# A nanobody against a Bacillota glyoxalase-family protein

A tryptophan on a β-strand was the landmark of this site, surrounded by polar and charged neighbors and flanked by loops. It belonged to a glyoxalase/fosfomycin resistance/dioxygenase domain-containing protein from Bacillota, and the binder was a nanobody (VHH). No experiments informed this work: every structure and binding effect was a computational prediction.

Target sequence (possibly one domain of the protein): MKRSMMQMYVKNSAEAVELYQKAFNATIGNDWRNSDGSCAHVELNSYGQILAISESTDDIIIGNNMQFCFHFEENEAEKVNHAYEVLKDGAKIVGPIGECPFSKCMFALIDKFGVHWCIFN

Starting nanobody: QVQLVESGGGSVQAGGSLRLSCVASGDTDSIDIMGWFRQAPGKEREGVAALFTDVGRTYYADSVKGRFTVSLDNAKNTVYLQMNSLKPEDTALYYCAASRWGTGELDDPEFWRYWGQGTQVTVSA

Predicted complex (target, then binder):
């Protein structure tokens, strides 16, 4: 295996790149755009995890069987809180941020682009 | 250093097909994207098709969608352009192009680092 990445196809992909950069303190790596500024292939590096964003050419169908999970260190609740504050705008909250049996700070949501997240320490 | 060598150009009647090939040599591990541009007489060089070599995503100019297919043979470091249902408007000098991991815009030739010499495609009515 050469590498792995979390590949997302979304509408308004340029906005999604900005949102995920802010939510996950990501740096842009590979950054190829279409002439309208939408993503042909853009890679963000978030804490060593590659998020790949491309503009969807099809209608988005939001399922219920896939979720991206970030498991932060026990002392990193601030990263979980920051991601929540950024991602919650326009999101469907599945699990509001708070303590659960296995984590002091966890949330789950479907963001405004239809991507499912579970972020916890 | 990367070298790109195109082949497969020629003359064909409208409705015909051609397959272009582009062999990459040199530091090919540094290539992240490969593609095809074309330039008709008196016109600017325009993007035709692109392929991201790692993820396999493909992109096409609207004028060629459904007629052209770009593909990659990693074992041979060769990108292909299968051109079907050719029209006189497809007549141009076709260039293979490649670039490295970084920042770019698909349709802007200035972001593409490596270029072949071009292969002529002529489509007669």
């Amino acid at each position: 295996m050469k590498r792995s990445m979390m590949q997302m196809y979304v509408k308004n992909s340029a906005e999604a790149v900005e949102l995920y950069q802010k939510a996950f303190n990501a740096t842009i790596g590979n950054d190829w755009r279409n002439s309208d500024g939408s993503c042909a292939h853009v890679e963000l590096n978030s804490y060593g995890q590659i998020l790949a964003i491309s503009e969807s050419t099809d209608d988005i169908i939001i399922g219920n069987n896939m979720q991206f999970c970030f498991h932060f260190e026990e002392n990193e609740a601030e990263k979980v809180n920051h991601a929540y504050e950024v991602l919650k705008d326009g999101a469907k909250i599945v699990g509001p941020i708070g303590e659960c049996p296995f984590s002091k700070c966890m949330f789950a949501l479907i963001d405004k682009f239809g991507v499912h997240w579970c972020i916890f320490n | 250093q990367v070298q790109l060598v195109e082949s497969g150009g020629g003359s064909v009647q409208a409705g015909g097909s051609l397959r272009l090939s582009c062999v990459a040599s040199g530091d090919t591990d540094s290539i992240d994207i490969m593609g095809w541009f074309r330039q008709a007489p008196g016109k600017e060089r325009e993007g035709v098709a692109a392929l991201f070599t790692d993820v396999g995503r493909t992109y096409y100019a609207d004028s060629v969608k459904g007629r052209f297919t770009v593909s990659l043979d990693n074992a041979k470091n060769t990108v292909y352009l299968q051109m079907n249902s050719l029209k006189p408007e497809d007549t141009a000098l076709y260039y293979c192009a490649a670039s490295r991991w970084g920042t770019g815009e698909l349709d802007d030739p200035e972001f593409w680092r490596y270029w072949g010499q071009g292969t002529q495609v002529t489509v007669s009515a």

Residues are numbered sequentially along each chain, not by an antibody scheme. In the starting model, the binder's Ile33, Phe52, Ser99, Leu106, Phe111 and Trp112 gathered around the target's Trp32. CDR3 made backbone hydrogen bonds along target Asn30 to Arg33, while CDR2 covered target Ala40 and His41 and reached Arg3, Met5 and Tyr9. Each step mutated the binder and was compared with the current lead, the best design up to then.

## 1. W101R + E105I

In CDR3, Trp101 lay against the target's Gly29 and Asn30, and Glu105 against its Ser35. The double mutant outperformed the starting design in silico and became the current lead. Arg101 gave up Gly29, stayed on Asn30 and formed a salt bridge with target Glu43, although it also came near the like-charged Arg3. Ile105 still rested on Ser35. Either the new charge pair or the removal of an acid at 105 could explain the gain.

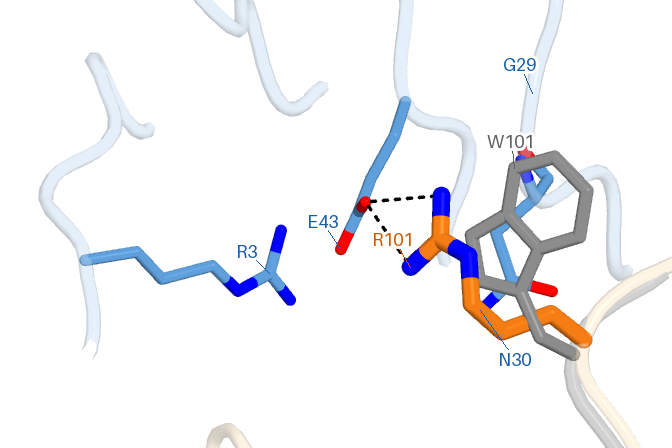
W101R beside target Arg3, Gly29, Asn30 and Glu43, with the old side chain gray, the new one orange and target residues blue. Dashes in these pictures mark polar contacts in a single prediction; some don't hold up in repeat predictions, and the text doesn't count them.

## 2. D107I

Asp107 in CDR3 only grazed the target's Ser35. Replacing it with isoleucine was predicted to be severely damaging, and the mutation was dropped. No reliable pose emerged. So faint a contact could not explain this, but the aspartate may have helped hold the loop in shape.

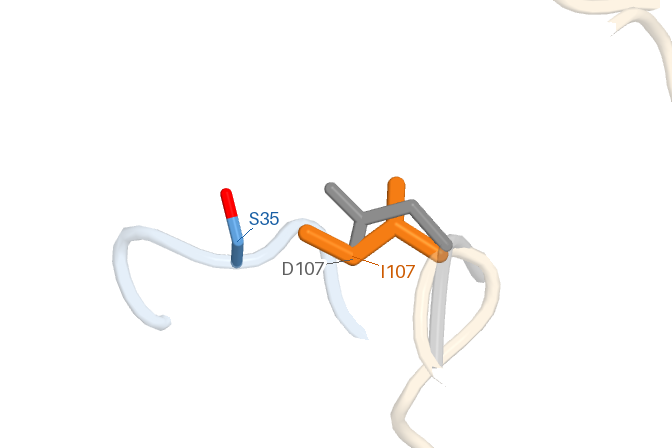
D107I near target Ser35, overlaid on the earlier design's pose.

## 3. D32S + G104S

The binder's Asp32, in CDR1, hydrogen-bonded to target Asn30, while Gly104 in CDR3 paired backbone to backbone with target Asp31 and Arg33. The calculation strongly disfavored the pair, leaving the current lead in place. The variant could not be placed with confidence. Serine might have been too short at 32, or crowded a backbone arrangement that needed glycine at 104.

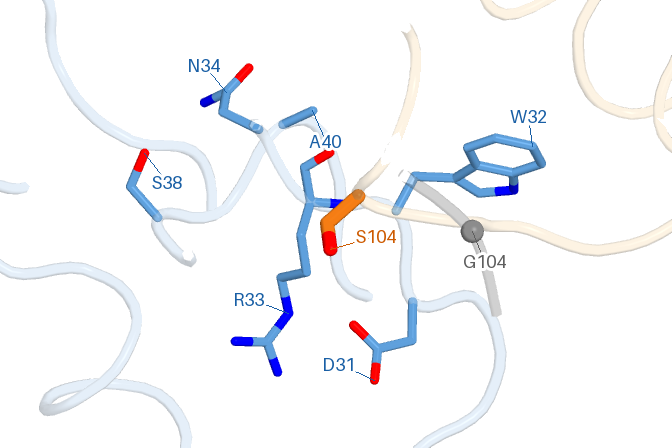
G104S overlaid on the earlier design's pose, near target Asp31, Trp32, Arg33 and Ala40.

## 4. F52L

Phe52 in CDR2 nestled against the target's Trp32, Ala40 and His41. Predicted binding was weaker with leucine, so phenylalanine stayed. Leu52 still met Trp32 and His41 but no longer reached Ala40. A flat phenyl ring probably filled the space between the target's rings better than a smaller, branched side chain.

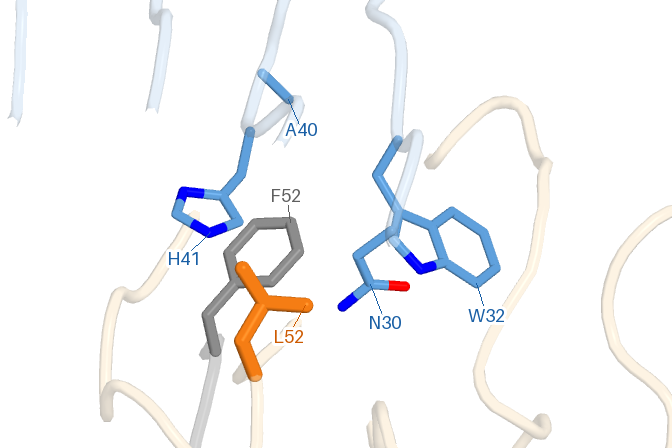
F52L among target Asn30, Trp32, Ala40 and His41.

## 5. R101F + I105D

Arg101 touched target Asn30 and paired with Glu43 near Arg3, while Ile105 leaned on target Ser35. This variant underperformed badly in silico and was set aside. Phe101 lay on Gly29 and Asn30, much as tryptophan had, without a salt bridge. Asp105 merely brushed the target from Trp32 to Ser35. In effect the step reversed the chemistry of step 1, and it too left the two positions' contributions unseparated.

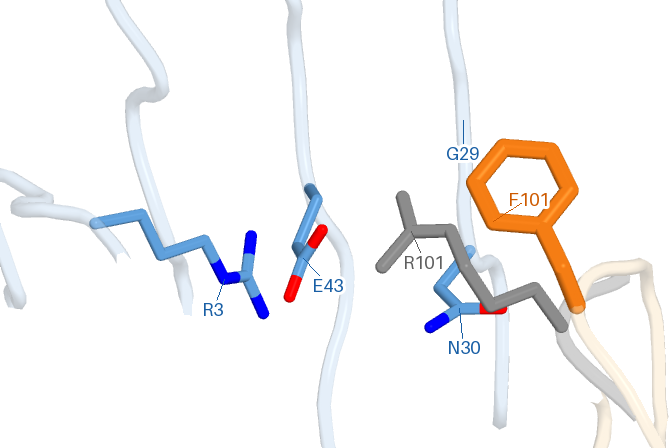
R101F beside target Arg3, Gly29, Asn30 and Glu43.

## 6. F111I

Phe111 was one of the CDR3 residues pressed against the target's Trp32. Isoleucine here was predicted to diminish binding and was not kept. Ile111 hardly reached the tryptophan. A large aromatic side chain may have suited this spot better, whether by meeting the target or by supporting the loop.

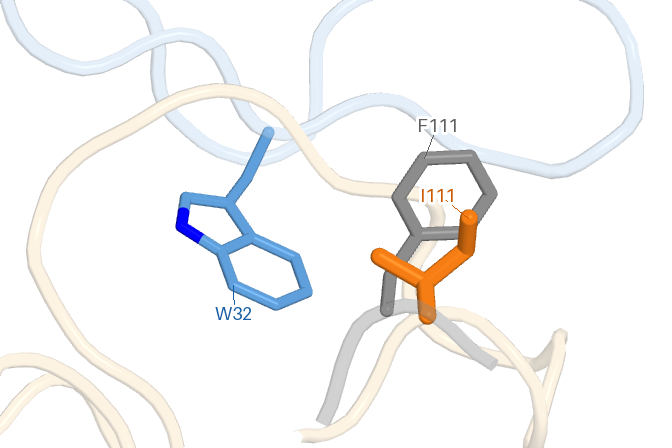
F111I next to target Trp32.

## 7. V55S + I105D

Val55 in CDR2 sat against the target's Met5 and His41, and Ile105 against its Ser35. Predicted binding was far weaker, and the current lead stood. The model offered no trustworthy pose. Both mutations replaced nonpolar contact surface with small polar groups, so either could have been responsible, though Asp105 had now appeared in two poor variants.

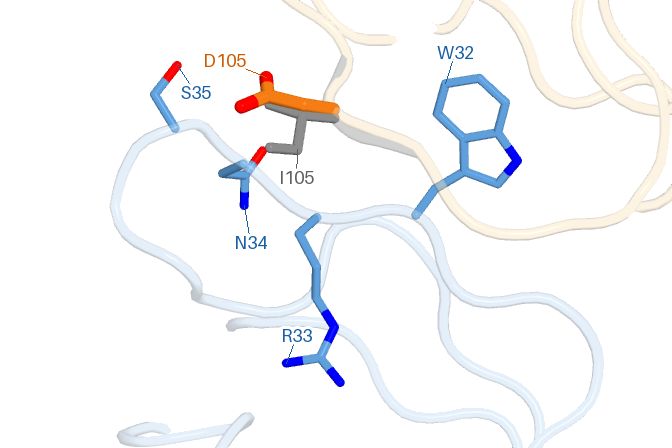
I105D near target Trp32, Arg33, Asn34 and Ser35.

## 8. I33K

The binder's Ile33, in CDR1, formed part of the wall around target Trp32. Lysine was heavily disfavored by the calculation and was discarded. The binding geometry became uncertain. A plausible reason was the cost of burying an unpaired charge in a largely hydrophobic cluster.

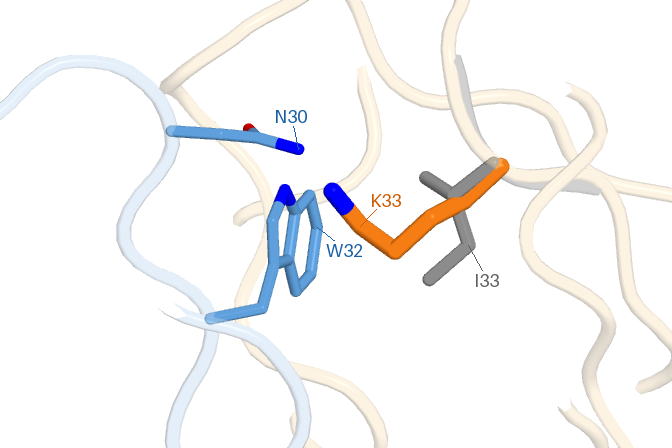
I33K overlaid on the earlier design's pose, near target Asn30 and Trp32.

## 9. R57F

In the current lead, Arg57 of CDR2 both leaned on and hydrogen-bonded to the target's Tyr9. Phenylalanine was predicted to be tolerated, with essentially no change, and arginine was retained. Phe57 settled against target Gln7 and His41 instead, while the binder's Phe52 lost touch with Ala40. The new packing apparently made up for what was lost.

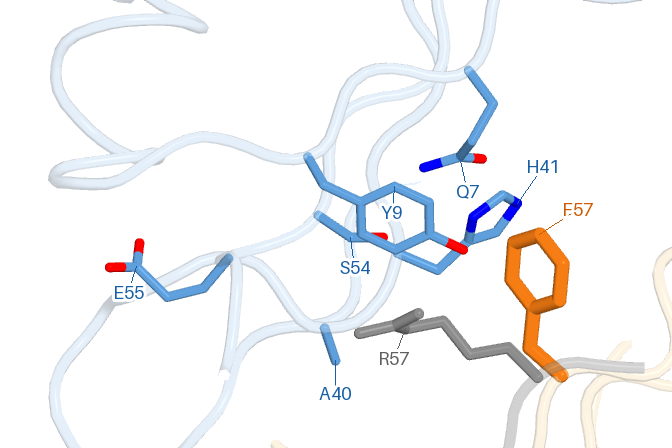
R57F among target Gln7, Tyr9, Ala40 and His41.

## 10. I105P

This step changed only Ile105, the CDR3 residue resting on target Ser35. Proline was predicted to diminish binding sharply and was rejected. No convincing pose was found. Position 105 lay between Gly104 and Leu106, which both hydrogen-bonded to the target's backbone, so proline's rigid ring may have distorted that pairing.

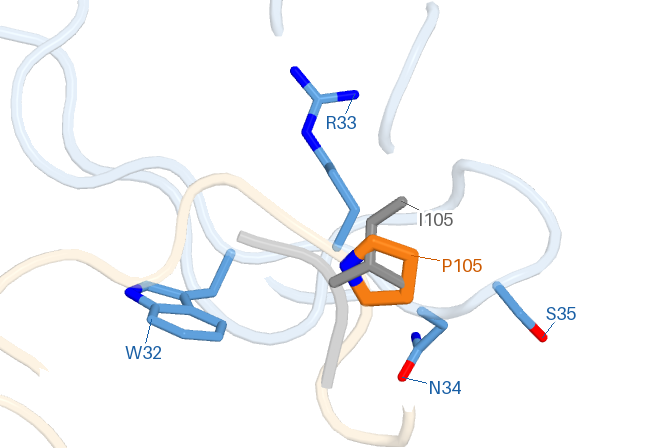
I105P overlaid on the earlier design's pose, beside target Trp32 to Ser35.

## 11. T103K

Thr103 in CDR3 made only glancing contact with the target's Asp31. Lysine was predicted to be advantageous and joined the current lead. Lys103 was just as peripheral, but the backbone of neighboring Gly102 gained a hydrogen bond to target Trp32. Longer-range attraction to Asp31 or a small shift of the loop might have helped, although no salt bridge was modelled.

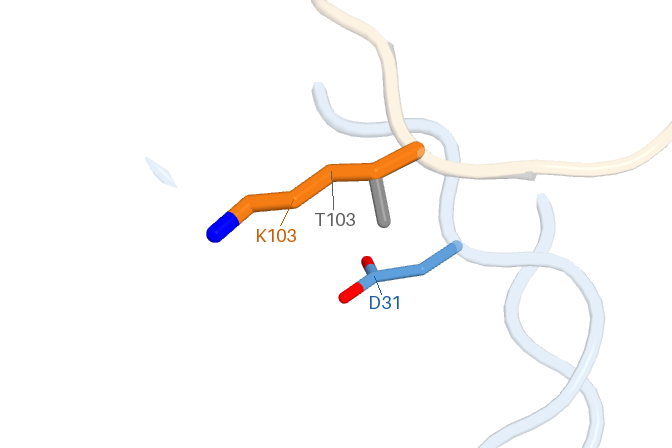
T103K near target Asp31.

## 12. F111W

Phe111 still lay against the target's Trp32. The tryptophan variant performed about equally in silico, so phenylalanine remained. Trp111 made only marginal contact with Trp32, as isoleucine had in step 6. Contact alone therefore did not explain their different outcomes, and aromatic bulk may have mattered within the binder itself.

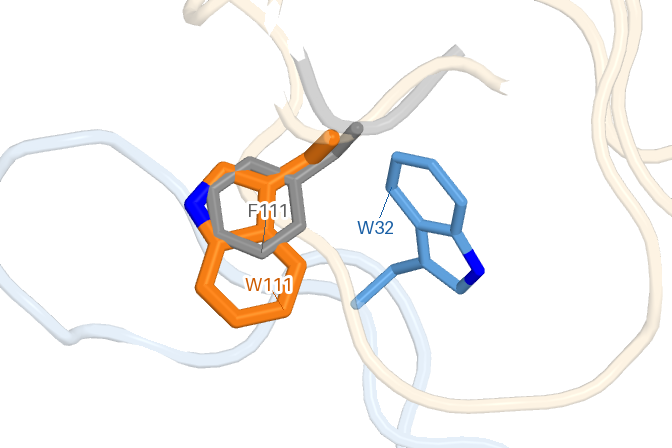
F111W next to target Trp32.

## 13. V55F + I105E

Val55 touched the target's Met5 and His41, and Ile105 its Ser35. The combination was predicted to be highly damaging and was not carried forward. Phe55 met His41 but not Met5, Glu105 only skimmed target Trp32 and Arg33, and the binder's Gly102 lost its hydrogen bond to Trp32. An acid at 105 was again a suspect, but this step alone could not clear Phe55.

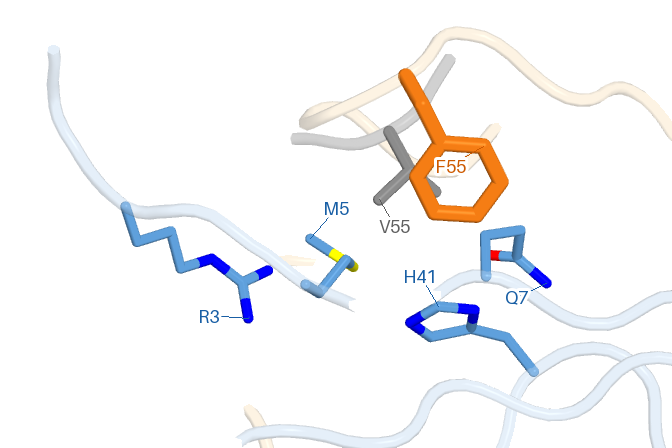
V55F beside target Arg3, Met5, Gln7 and His41.

## 14. D54E + V55F

In CDR2, Asp54 formed a salt bridge with target Arg3, and the adjacent Val55 lay on Met5 and His41. Together the mutations were predicted to boost binding, and the variant became the current lead. Glu54 kept the salt bridge despite approaching target Glu43, and Phe55 covered both Met5 and His41, probably offering more surface than valine.

The Gly102 bond to target Trp32 disappeared here too, so it seemed dispensable. The contrast with step 13 pointed to Glu105 as the liability there, although Phe55 might also have needed Glu54 beside it.

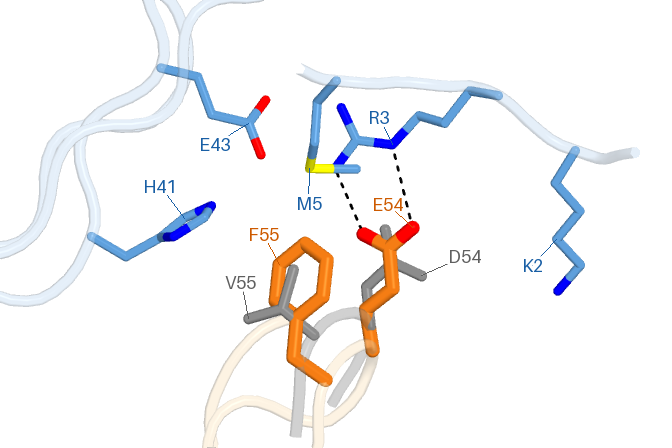
D54E + V55F near target Arg3, Met5, His41 and Glu43.

## 15. F52Y + G102L

Phe52 contacted target Trp32, Ala40 and His41, while the backbone of Gly102 hydrogen-bonded to target Asn30 and Asp31. The variant fell far short of the current lead in silico and was abandoned. Tyr52 gained hydrogen bonds to target Arg3 and Glu43 but left Ala40. Leu102 kept the Asp31 bond and traded Asn30 for Trp32.

Elsewhere, the binder's Asp32 shifted from Asn30 onto Trp32, Arg101 gained a backbone bond to Trp32, and Lys103 closed on Asp31. Binder Phe55 lost His41, and Ser99 lost Trp32. The new bonds apparently did not pay for this broad rearrangement, which either mutation could have caused.

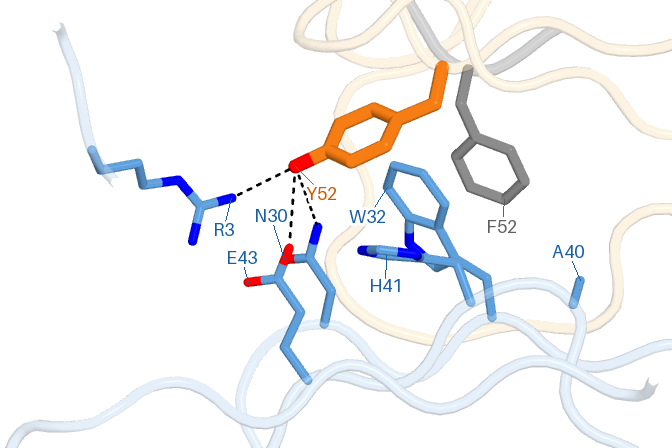
F52Y among target Arg3, Trp32, Ala40, His41 and Glu43.

## 16. D32K + F111L

The binder's Asp32 hydrogen-bonded to target Asn30, and Phe111 rested on target Trp32. Predicted binding was much weaker, so neither mutation was adopted. Lys32 and Leu111 scarcely touched those partners, and Arg101 moved away from target Arg3 and lost its salt bridge with Glu43. The charge reversal may have displaced Arg101, while leucine, like isoleucine earlier, removed an aromatic ring.

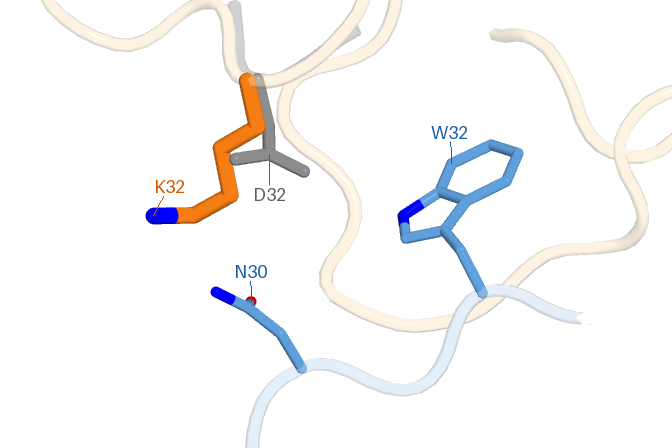
D32K near target Asn30 and Trp32.

## 17. D32S + E54D

Binder Asp32 held its hydrogen bond to target Asn30, and Glu54 its salt bridge to target Arg3. The calculation disfavored this pair, and the current lead was unchanged. Ser32 made only faint contact with Asn30 and Trp32. Asp54 still paired with Arg3 and remained near Glu43, but the neighboring Phe55 lost target Met5, as it had alongside Asp54 in step 13. Either the missing hydrogen bond or the poorer packing could account for the decline.

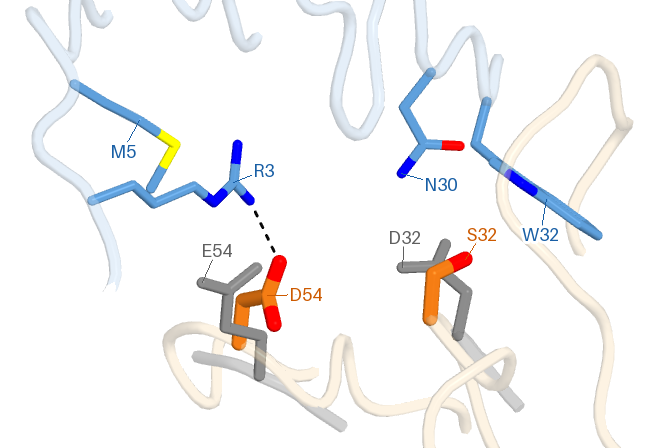
D32S + E54D near target Arg3, Met5, Asn30 and Trp32.

## 18. Y59L + S99D

Tyr59 in CDR2 lay on target Ala40 and hydrogen-bonded to its backbone, while Ser99 in CDR3 abutted target Trp32. The pair was predicted to be very damaging and was left out. Leu59 kept the packing but could not make that bond, and the binder's Arg57 switched its hydrogen bond from target Tyr9 to the Ala40 backbone. Asp99 stayed against Trp32, where a partly buried charge may have added to the cost of losing the tyrosine.

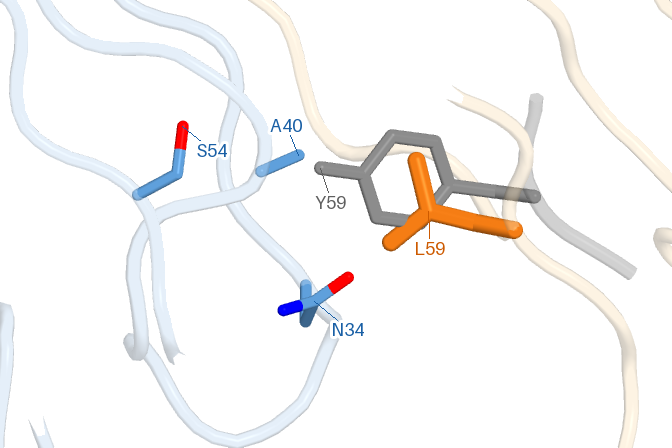
Y59L near target Asn34, Ala40 and Ser54.

## The final design

The best design came from step 14 and carried D54E + V55F + W101R + T103K + E105I. It far outperformed the starting nanobody in silico, and its interface was modelled with confidence.

Final nanobody: QVQLVESGGGSVQAGGSLRLSCVASGDTDSIDIMGWFRQAPGKEREGVAALFTEFGRTYYADSVKGRFTVSLDNAKNTVYLQMNSLKPEDTALYYCAASRRGKGILDDPEFWRYWGQGTQVTVSA

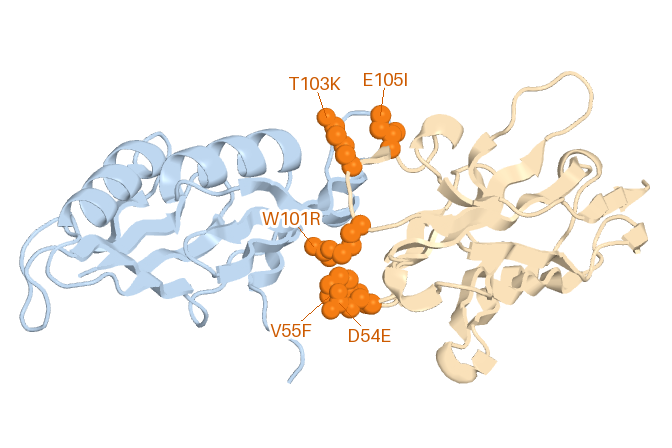
The final complex, with the target pale blue, the binder pale orange and the side chains that differ from the start as orange spheres.

## What this target wants from a binder

The predictions favored a mostly hydrophobic enclosure for target Trp32, built from binder Ile33, Phe52, Leu106, Phe111 and Trp112, with a small, neutral Ser99. Phenylalanine was preferred to leucine at 52, and either phenylalanine or tryptophan served at 111. Binder Gly102, Gly104 and Leu106 supplied the backbone pairing along target Asn30 to Arg33.

Around that core, the favored design had Arg101 facing target Glu43, Glu54 facing Arg3, Phe55 over Met5 and His41, Asp32 bonded to Asn30, and Tyr59 bonded to the Ala40 backbone. Support for these came from combined mutations, as it did for Ile105, whose Ser35 contact had faded in the final model. Lys103 helped on its own despite little contact, and position 57 accepted arginine or phenylalanine.

The calculations argued most directly against lysine at binder position 33, proline at 105, isoleucine at 107 or 111, and leucine at 52. With less certainty, they also advised against an acid at 99 or 105, replacing Asp32 or Tyr59, and adding side chains to the CDR3 glycines that ran along the target's strand.